User: What surface of the target does the binder cover?

Advisor: The target is a citrate lyase acyl carrier protein from Spirochaetota. The binder, a nanobody, covers an exposed β-strand edge, the following loop and one face of a helix.

User: Here is the target: MEFIKSEAGSLESSDCLVSVEPSENFILEIVSTVDKQFHELIINDIKSTIEKFKNQHGISELPLKVKIEDRGALSFALKARVMTALSRSIKR

And the starting nanobody, numbered sequentially rather than by an antibody scheme: DVQLQASGGGSVQAGGSLRLSCVASQNVFDFKTMGWYRQVPGSQRERVALIVKDVKVYAGSVEGRFTISRDNAKNSIYLQMNNLKPEDSAVYYCRARLSPDYWGQGTQVTVSS

The predicted pose of the binder on its target:
Amino acid sequence: MEFIKSEAGSLESSDCLVSVEPSENFILEIVSTVDKQFHELIINDIKSTIEKFKNQHGISELPLKVKIEDRGALSFALKARVMTALSRSIKR
Amino acid sequence: DVQLQASGGGSVQAGGSLRLSCVASQNVFDFKTMGWYRQVPGSQRERVALIVKDVKVYAGSVEGRFTISRDNAKNSIYLQMNNLKPEDSAVYYCRARLSPDYWGQGTQVTVSS
């Protein structure tokens, strides 16, 4: 399965921009202007969303860097942006 | 009890670099949360960077300039601080999230313009 660069979301207030690009190894990096939002529970939710994507496509190793630039997005929006960016990264 | 020793602070001109180190007195496993916080007098401590296993989380104010890393063999975390600005001047504390939380004594970073 081949992957391409993709994005979902925005840098507007109360949103997040999720960027995905091909990488040798899986990397998840977060930058947030709202530090309280990224407690361990939120990080676990994001990791679960990524695992859901991997299971849906039968992928055991994800050769992607996922970067989340958060501006105060709610948990459900964070998860939705991550899933959308990952789905867009699949080369057709 | 876990004890944390922070070091590497100092004085530097704006645009300079520093590397902070934090050594734990006990083994720290990959799945424990550690991080760096900073405090200016009269303010609350603010989160600068967090590391949980392979996930790094940064405050927006340090994006692209600071990098957190961990060396499990040395029971240490680091904060590489590049392109330093006067607003980065603070006492930097490392933290290990256990039960209870443990804090280092802090190391002063002073950035002059």

How do they meet?

Advisor: The binder's CDR2 and adjoining framework pair backbones with target Ile30 and Ser32, while CDR1 and CDR2 reach helix residues Glu40, Ile43 and Lys47. All structures and outcomes here come from a model's assessment of the predicted interface, not from measurement. Each mutant edits the template, the best binder so far.

User: What does Thr33Ser+Val52Tyr do?

Advisor: Predicted affinity falls sharply. Binder Thr33 in CDR1 hydrogen-bonds to target Glu40, and Val52 in CDR2 rests against target Ile43. The mutant cannot be placed reliably; tyrosine may be too bulky, but either edit could be responsible.

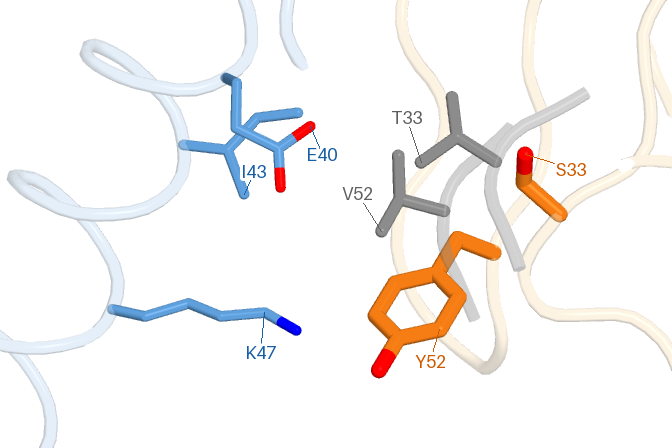
Thr33Ser+Val52Tyr near target Glu40, Ile43 and Lys47, with old side chains gray, new ones orange and target residues blue. Here and below, any dashes link polar atoms that lie close in one sampled model; a bond that most other predictions lack is treated as absent in the text.

User: And Ala59Gly, in CDR2?

Advisor: It outperforms in silico and becomes the template. Alanine grazes target Val31, Ser32 and Asp35; glycine grazes only the first two, and binder Thr33 loses its hydrogen bond. These contacts don't explain the gain, though glycine may ease strand pairing.

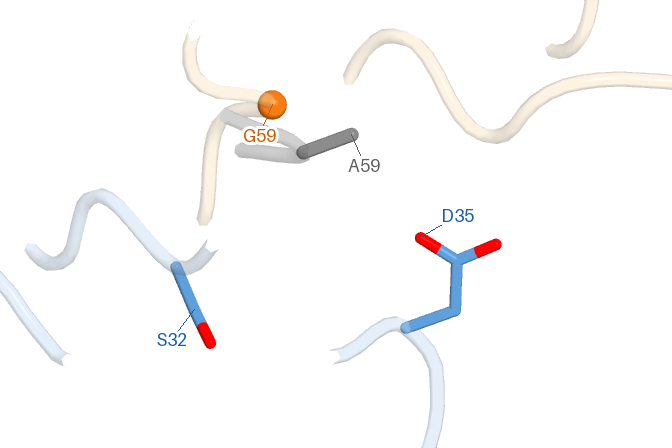
Ala59Gly beside target Ser32 and Asp35.

User: Val55Leu+Tyr58Thr?

Advisor: The pair is predicted to be severely damaging. In CDR2, Val55 nestles among target Leu28, Ile30 and Ile43, while Tyr58 lies against target Glu29 and pairs with the strand. With one enlarged and the other shortened, no dependable binding mode emerges.

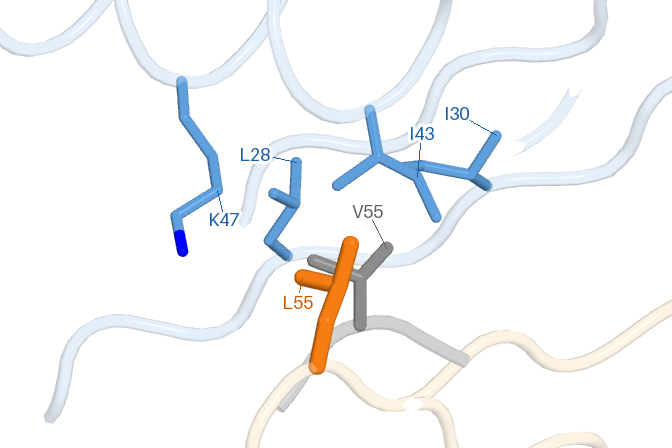
Val55Leu among target Leu28, Ile30, Ile43 and Lys47.

User: What about Val57Leu alone?

Advisor: It is far inferior by the score. This CDR2 valine fits against target Ile30 and Phe38, and leucine leaves the docking uncertain. The spot probably suits a short, β-branched side chain, which also favors strand geometry.

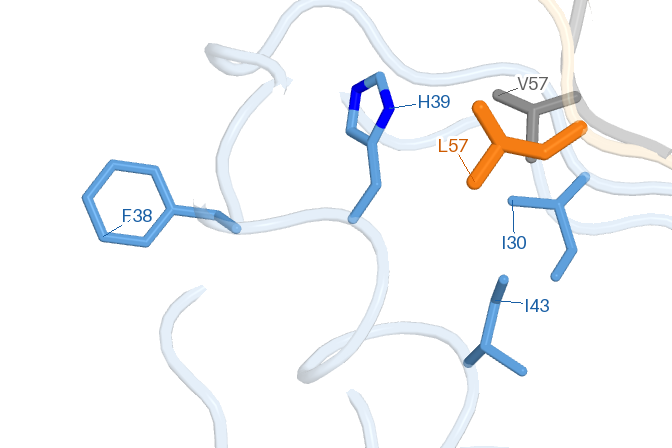
Val57Leu near target Ile30, Phe38, His39 and Ile43.

User: How does Val52Leu+Gly59Val fare?

Advisor: It underperforms in silico. Leucine keeps valine's contacts with target Glu40 and Ile43, and Val59 adds a brush with target Asp35. Binder Val55 reaches target Lys47, but framework Arg47 loses its hydrogen bond to the target's Ser32 backbone, perhaps through crowding at position 59.

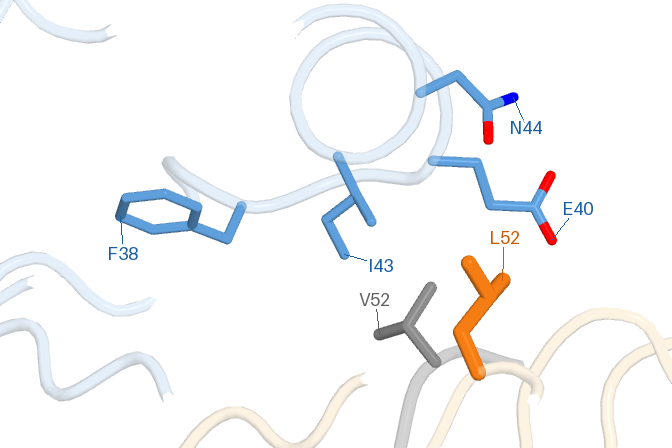
Val52Leu near target Phe38, Glu40, Ile43 and Asn44.

User: Lys32Arg, in CDR1?

Advisor: Predicted affinity drops steeply. The lysine leans on target Glu40, whereas arginine yields no trustworthy complex. Both are positive, so shape may matter more than charge here.

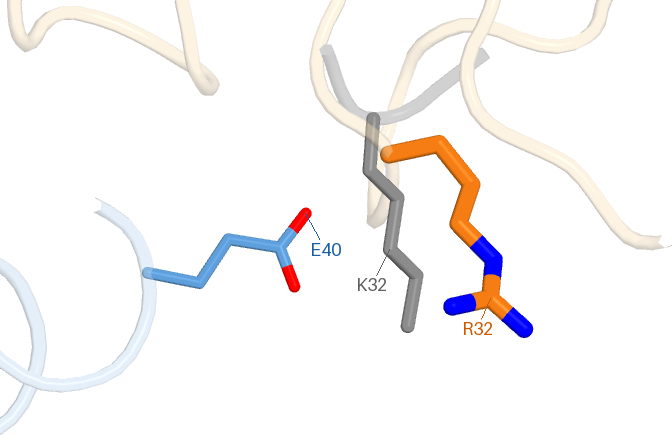
Lys32Arg beside target Glu40.

User: Asp54Ala+Tyr58Leu?

Advisor: This is predicted to impair binding greatly. Alanine cannot make the salt bridge from CDR2's Asp54 to target Lys47, and leucine removes the ring lying on target Glu29. The mutant's placement is too uncertain to separate the effects.

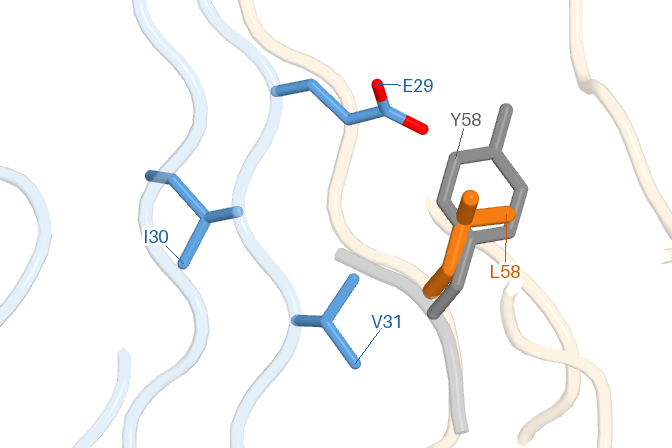
Tyr58Leu near target Glu29, Ile30 and Val31.

User: What happens with Val52Ile+Lys53Trp?

Advisor: Predicted affinity rises substantially, making this the template. Isoleucine adds target His39 to valine's contacts. The CDR2 lysine has no stable partner, but tryptophan spreads over target Glu40, Ile43 and Asn44, and CDR3's Arg97 gains a salt bridge to Glu40. Fuller coverage of the helix probably helps, though the edits share the credit.

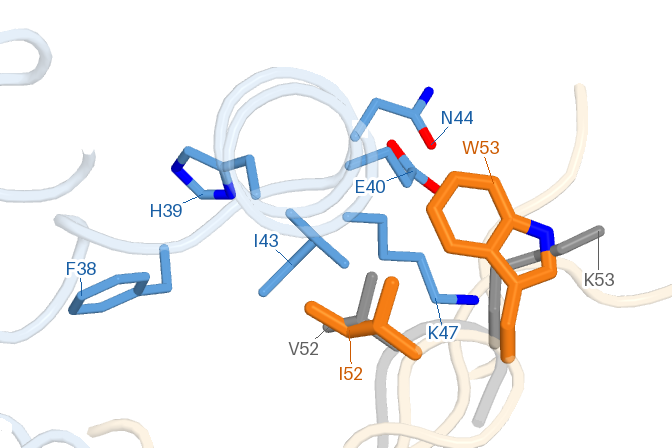
Val52Ile+Lys53Trp near target His39, Glu40, Ile43 and Asn44.

User: Lys32Pro+Pro100Gly?

Advisor: The pair is predicted to be advantageous and is carried forward. Pro32 touches target Glu40 as lysine does, and position 100 in CDR3 makes no lasting contact either way. The contacts offer no explanation; altered loop flexibility might.

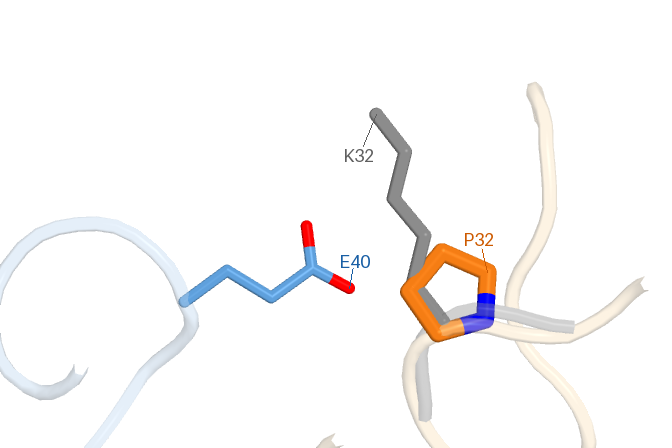
Lys32Pro beside target Glu40.

User: And Tyr58Trp?

Advisor: It is inferior by the score. Tryptophan retains the packing on target Glu29 and the backbone bonds to Ile30 and Ser32, so the cause is unclear. The larger ring may fit less comfortably.

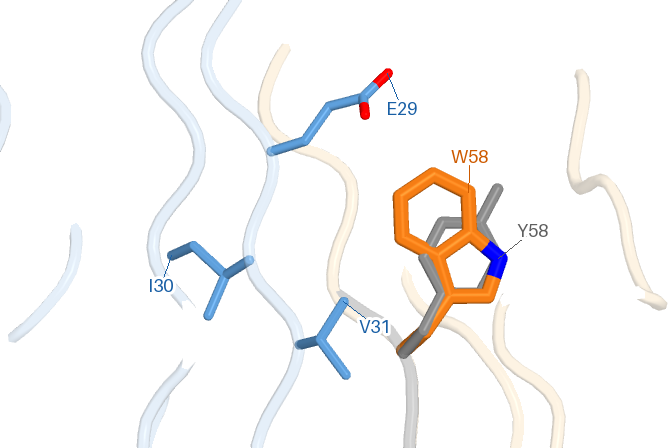
Tyr58Trp near target Glu29, Ile30 and Val31.

User: Ile52Leu+Tyr58Arg?

Advisor: This mutant underperforms badly in silico. It reshapes the side chain against target His39, Glu40 and Ile43 and swaps the ring on Glu29 for a flexible cation. Although arginine could complement glutamate, no convincing arrangement results.

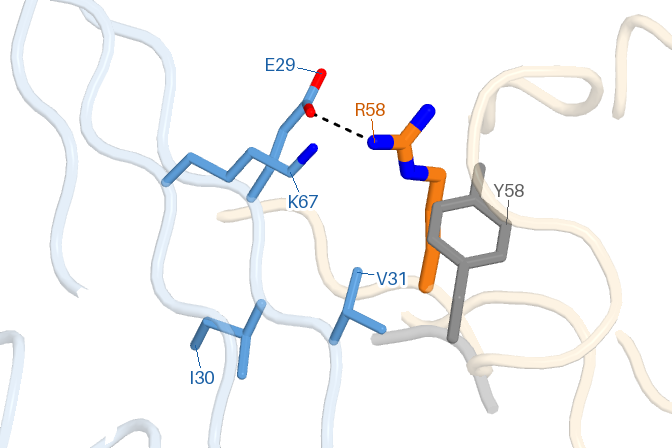
Tyr58Arg near target Glu29, Ile30, Val31 and Lys67.

User: What does Thr33Ser+Trp53Lys do?

Advisor: Predicted affinity falls. In this template Thr33 again hydrogen-bonds to target Glu40; serine doesn't. Lys53 trades tryptophan's helix packing for a backbone hydrogen bond to target Lys47, and binder Asp54 and Arg97 lose their salt bridges. These contacts may support one another.

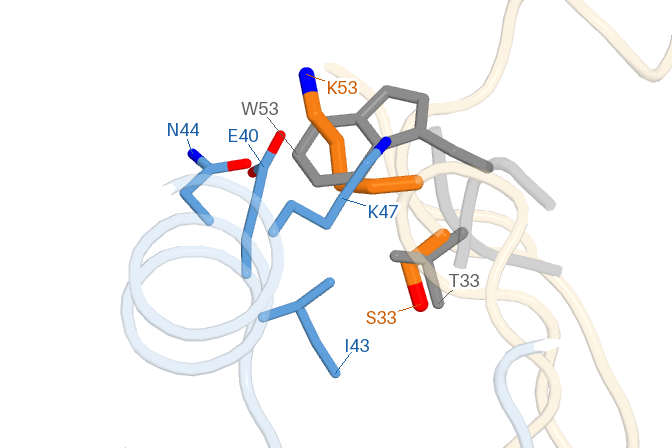
Thr33Ser+Trp53Lys near target Glu40, Ile43, Asn44 and Lys47.

User: Asp54Gly+Arg97Lys?

Advisor: The combination is predicted to be very damaging. Lys97 preserves the bridge to target Glu40, but glycine forfeits the one to target Lys47. Binder Trp53 leaves target Asn44 and bonds to that lysine through its backbone. The lost charge pair is a plausible cause.

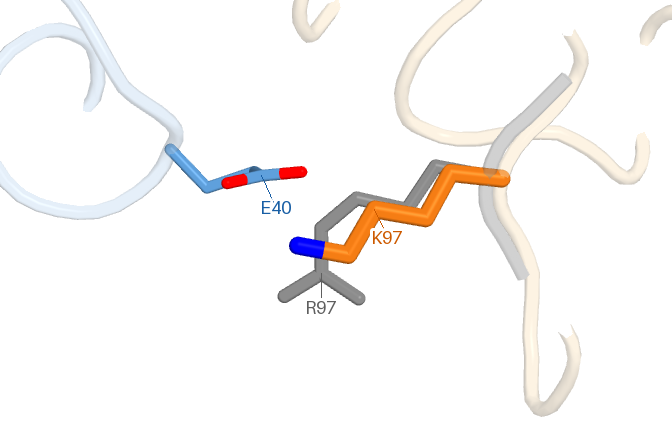
Arg97Lys beside target Glu40.

User: How about Thr33Met+Tyr58Met?

Advisor: It is predicted to impair binding. Met33 only skims target Glu40, lacking threonine's hydroxyl, and Met58 keeps the backbone pairing but loses target Glu29. Binder Arg47 gains a salt bridge to target Asp35, and framework Glu63 escapes the like-charged target Glu69, apparently without compensating.

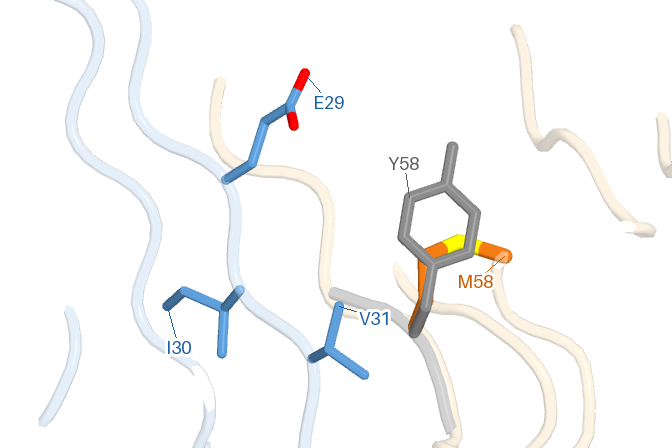
Tyr58Met near target Glu29, Ile30 and Val31.

User: Pro32Leu+Thr33Pro?

Advisor: Predicted affinity plunges. Both original residues touch target Glu40, and the mutant finds no reliable position. Moving the proline removes the hydroxyl and may distort CDR1.

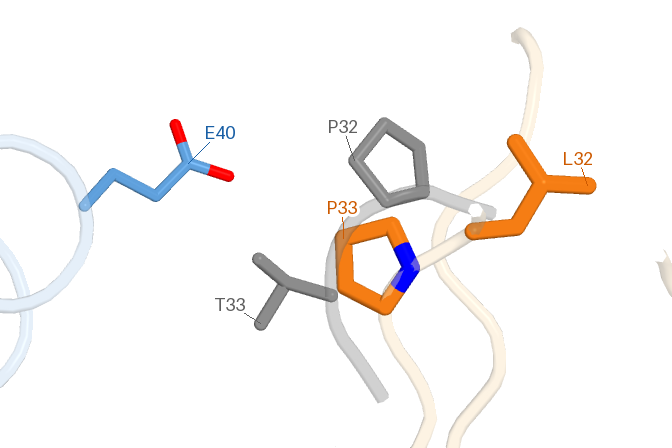
Pro32Leu+Thr33Pro beside target Glu40.

User: Ile52Leu+Arg97Lys?

Advisor: It underperforms in silico. Leucine still meets target His39, Glu40 and Ile43, and lysine still bridges to Glu40. With the same partners, finer differences in shape may be responsible.

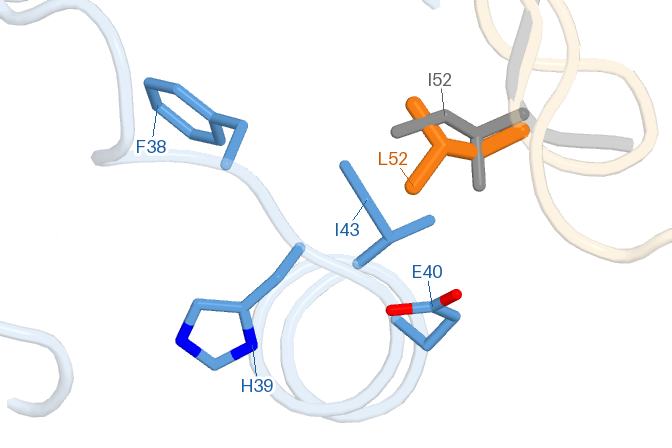
Ile52Leu near target Phe38, His39, Glu40 and Ile43.

User: And Arg97Ser?

Advisor: The edit is predicted to be damaging. Short, neutral serine loses the salt bridge to target Glu40, and binder Arg47 drops a backbone hydrogen bond to target Asp35. As a lone edit, it suggests that arginine's reach and charge contribute.

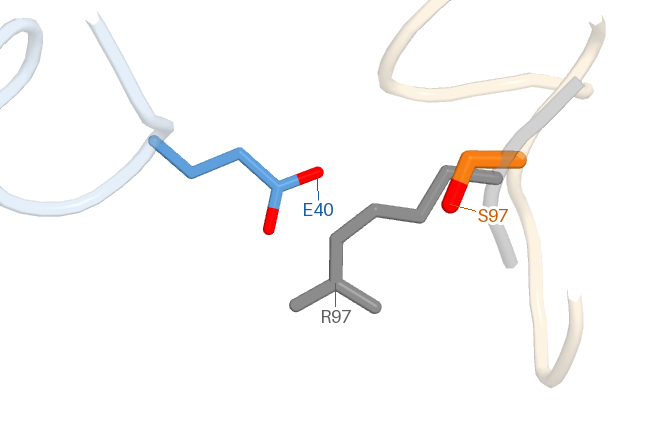
Arg97Ser beside target Glu40.

User: Which design is best overall?

Advisor: The template carrying Lys32Pro+Val52Ile+Lys53Trp+Ala59Gly+Pro100Gly, which has a confidently modelled interface and is far superior to the start by the score: DVQLQASGGGSVQAGGSLRLSCVASQNVFDFPTMGWYRQVPGSQRERVALIIWDVKVYGGSVEGRFTISRDNAKNSIYLQMNNLKPEDSAVYYCRARLSGDYWGQGTQVTVSS

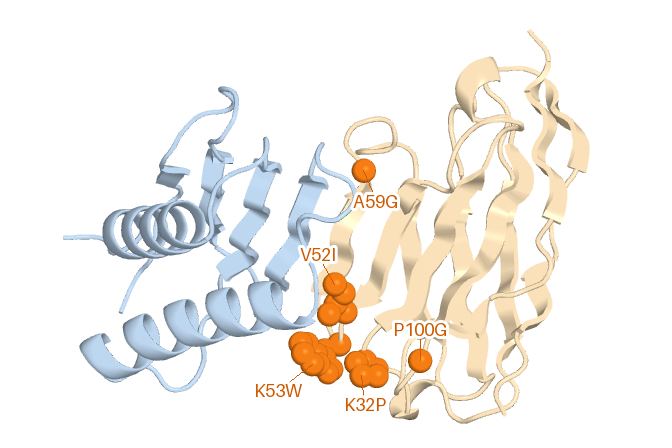
The final complex, with the target pale blue, the binder pale orange and side chains differing from the start as orange spheres.

User: So what does this target want from a binder?

Advisor: The predictions favor backbone pairing from binder positions 56, 58 and 60 to target Ile30 and Ser32. Along that strand they prefer compact valines at 55 and 57, tyrosine at 58 over target Glu29, and glycine at 59. Framework Arg47 holds the target's Asp35 loop, and Glu63 pairs with target Lys67.

On the helix, they favor hydrophobic cover of target Ile43 from Ile52 and Trp53, an acid at 54 for target Lys47, and Pro32, Thr33's hydroxyl and Arg97 around target Glu40. Several of these preferences rest only on paired edits.

They argue against leucine at 57, arginine at 32, replacing Tyr58 and removing either helix salt bridge. Even conservative substitutions can be costly in the models.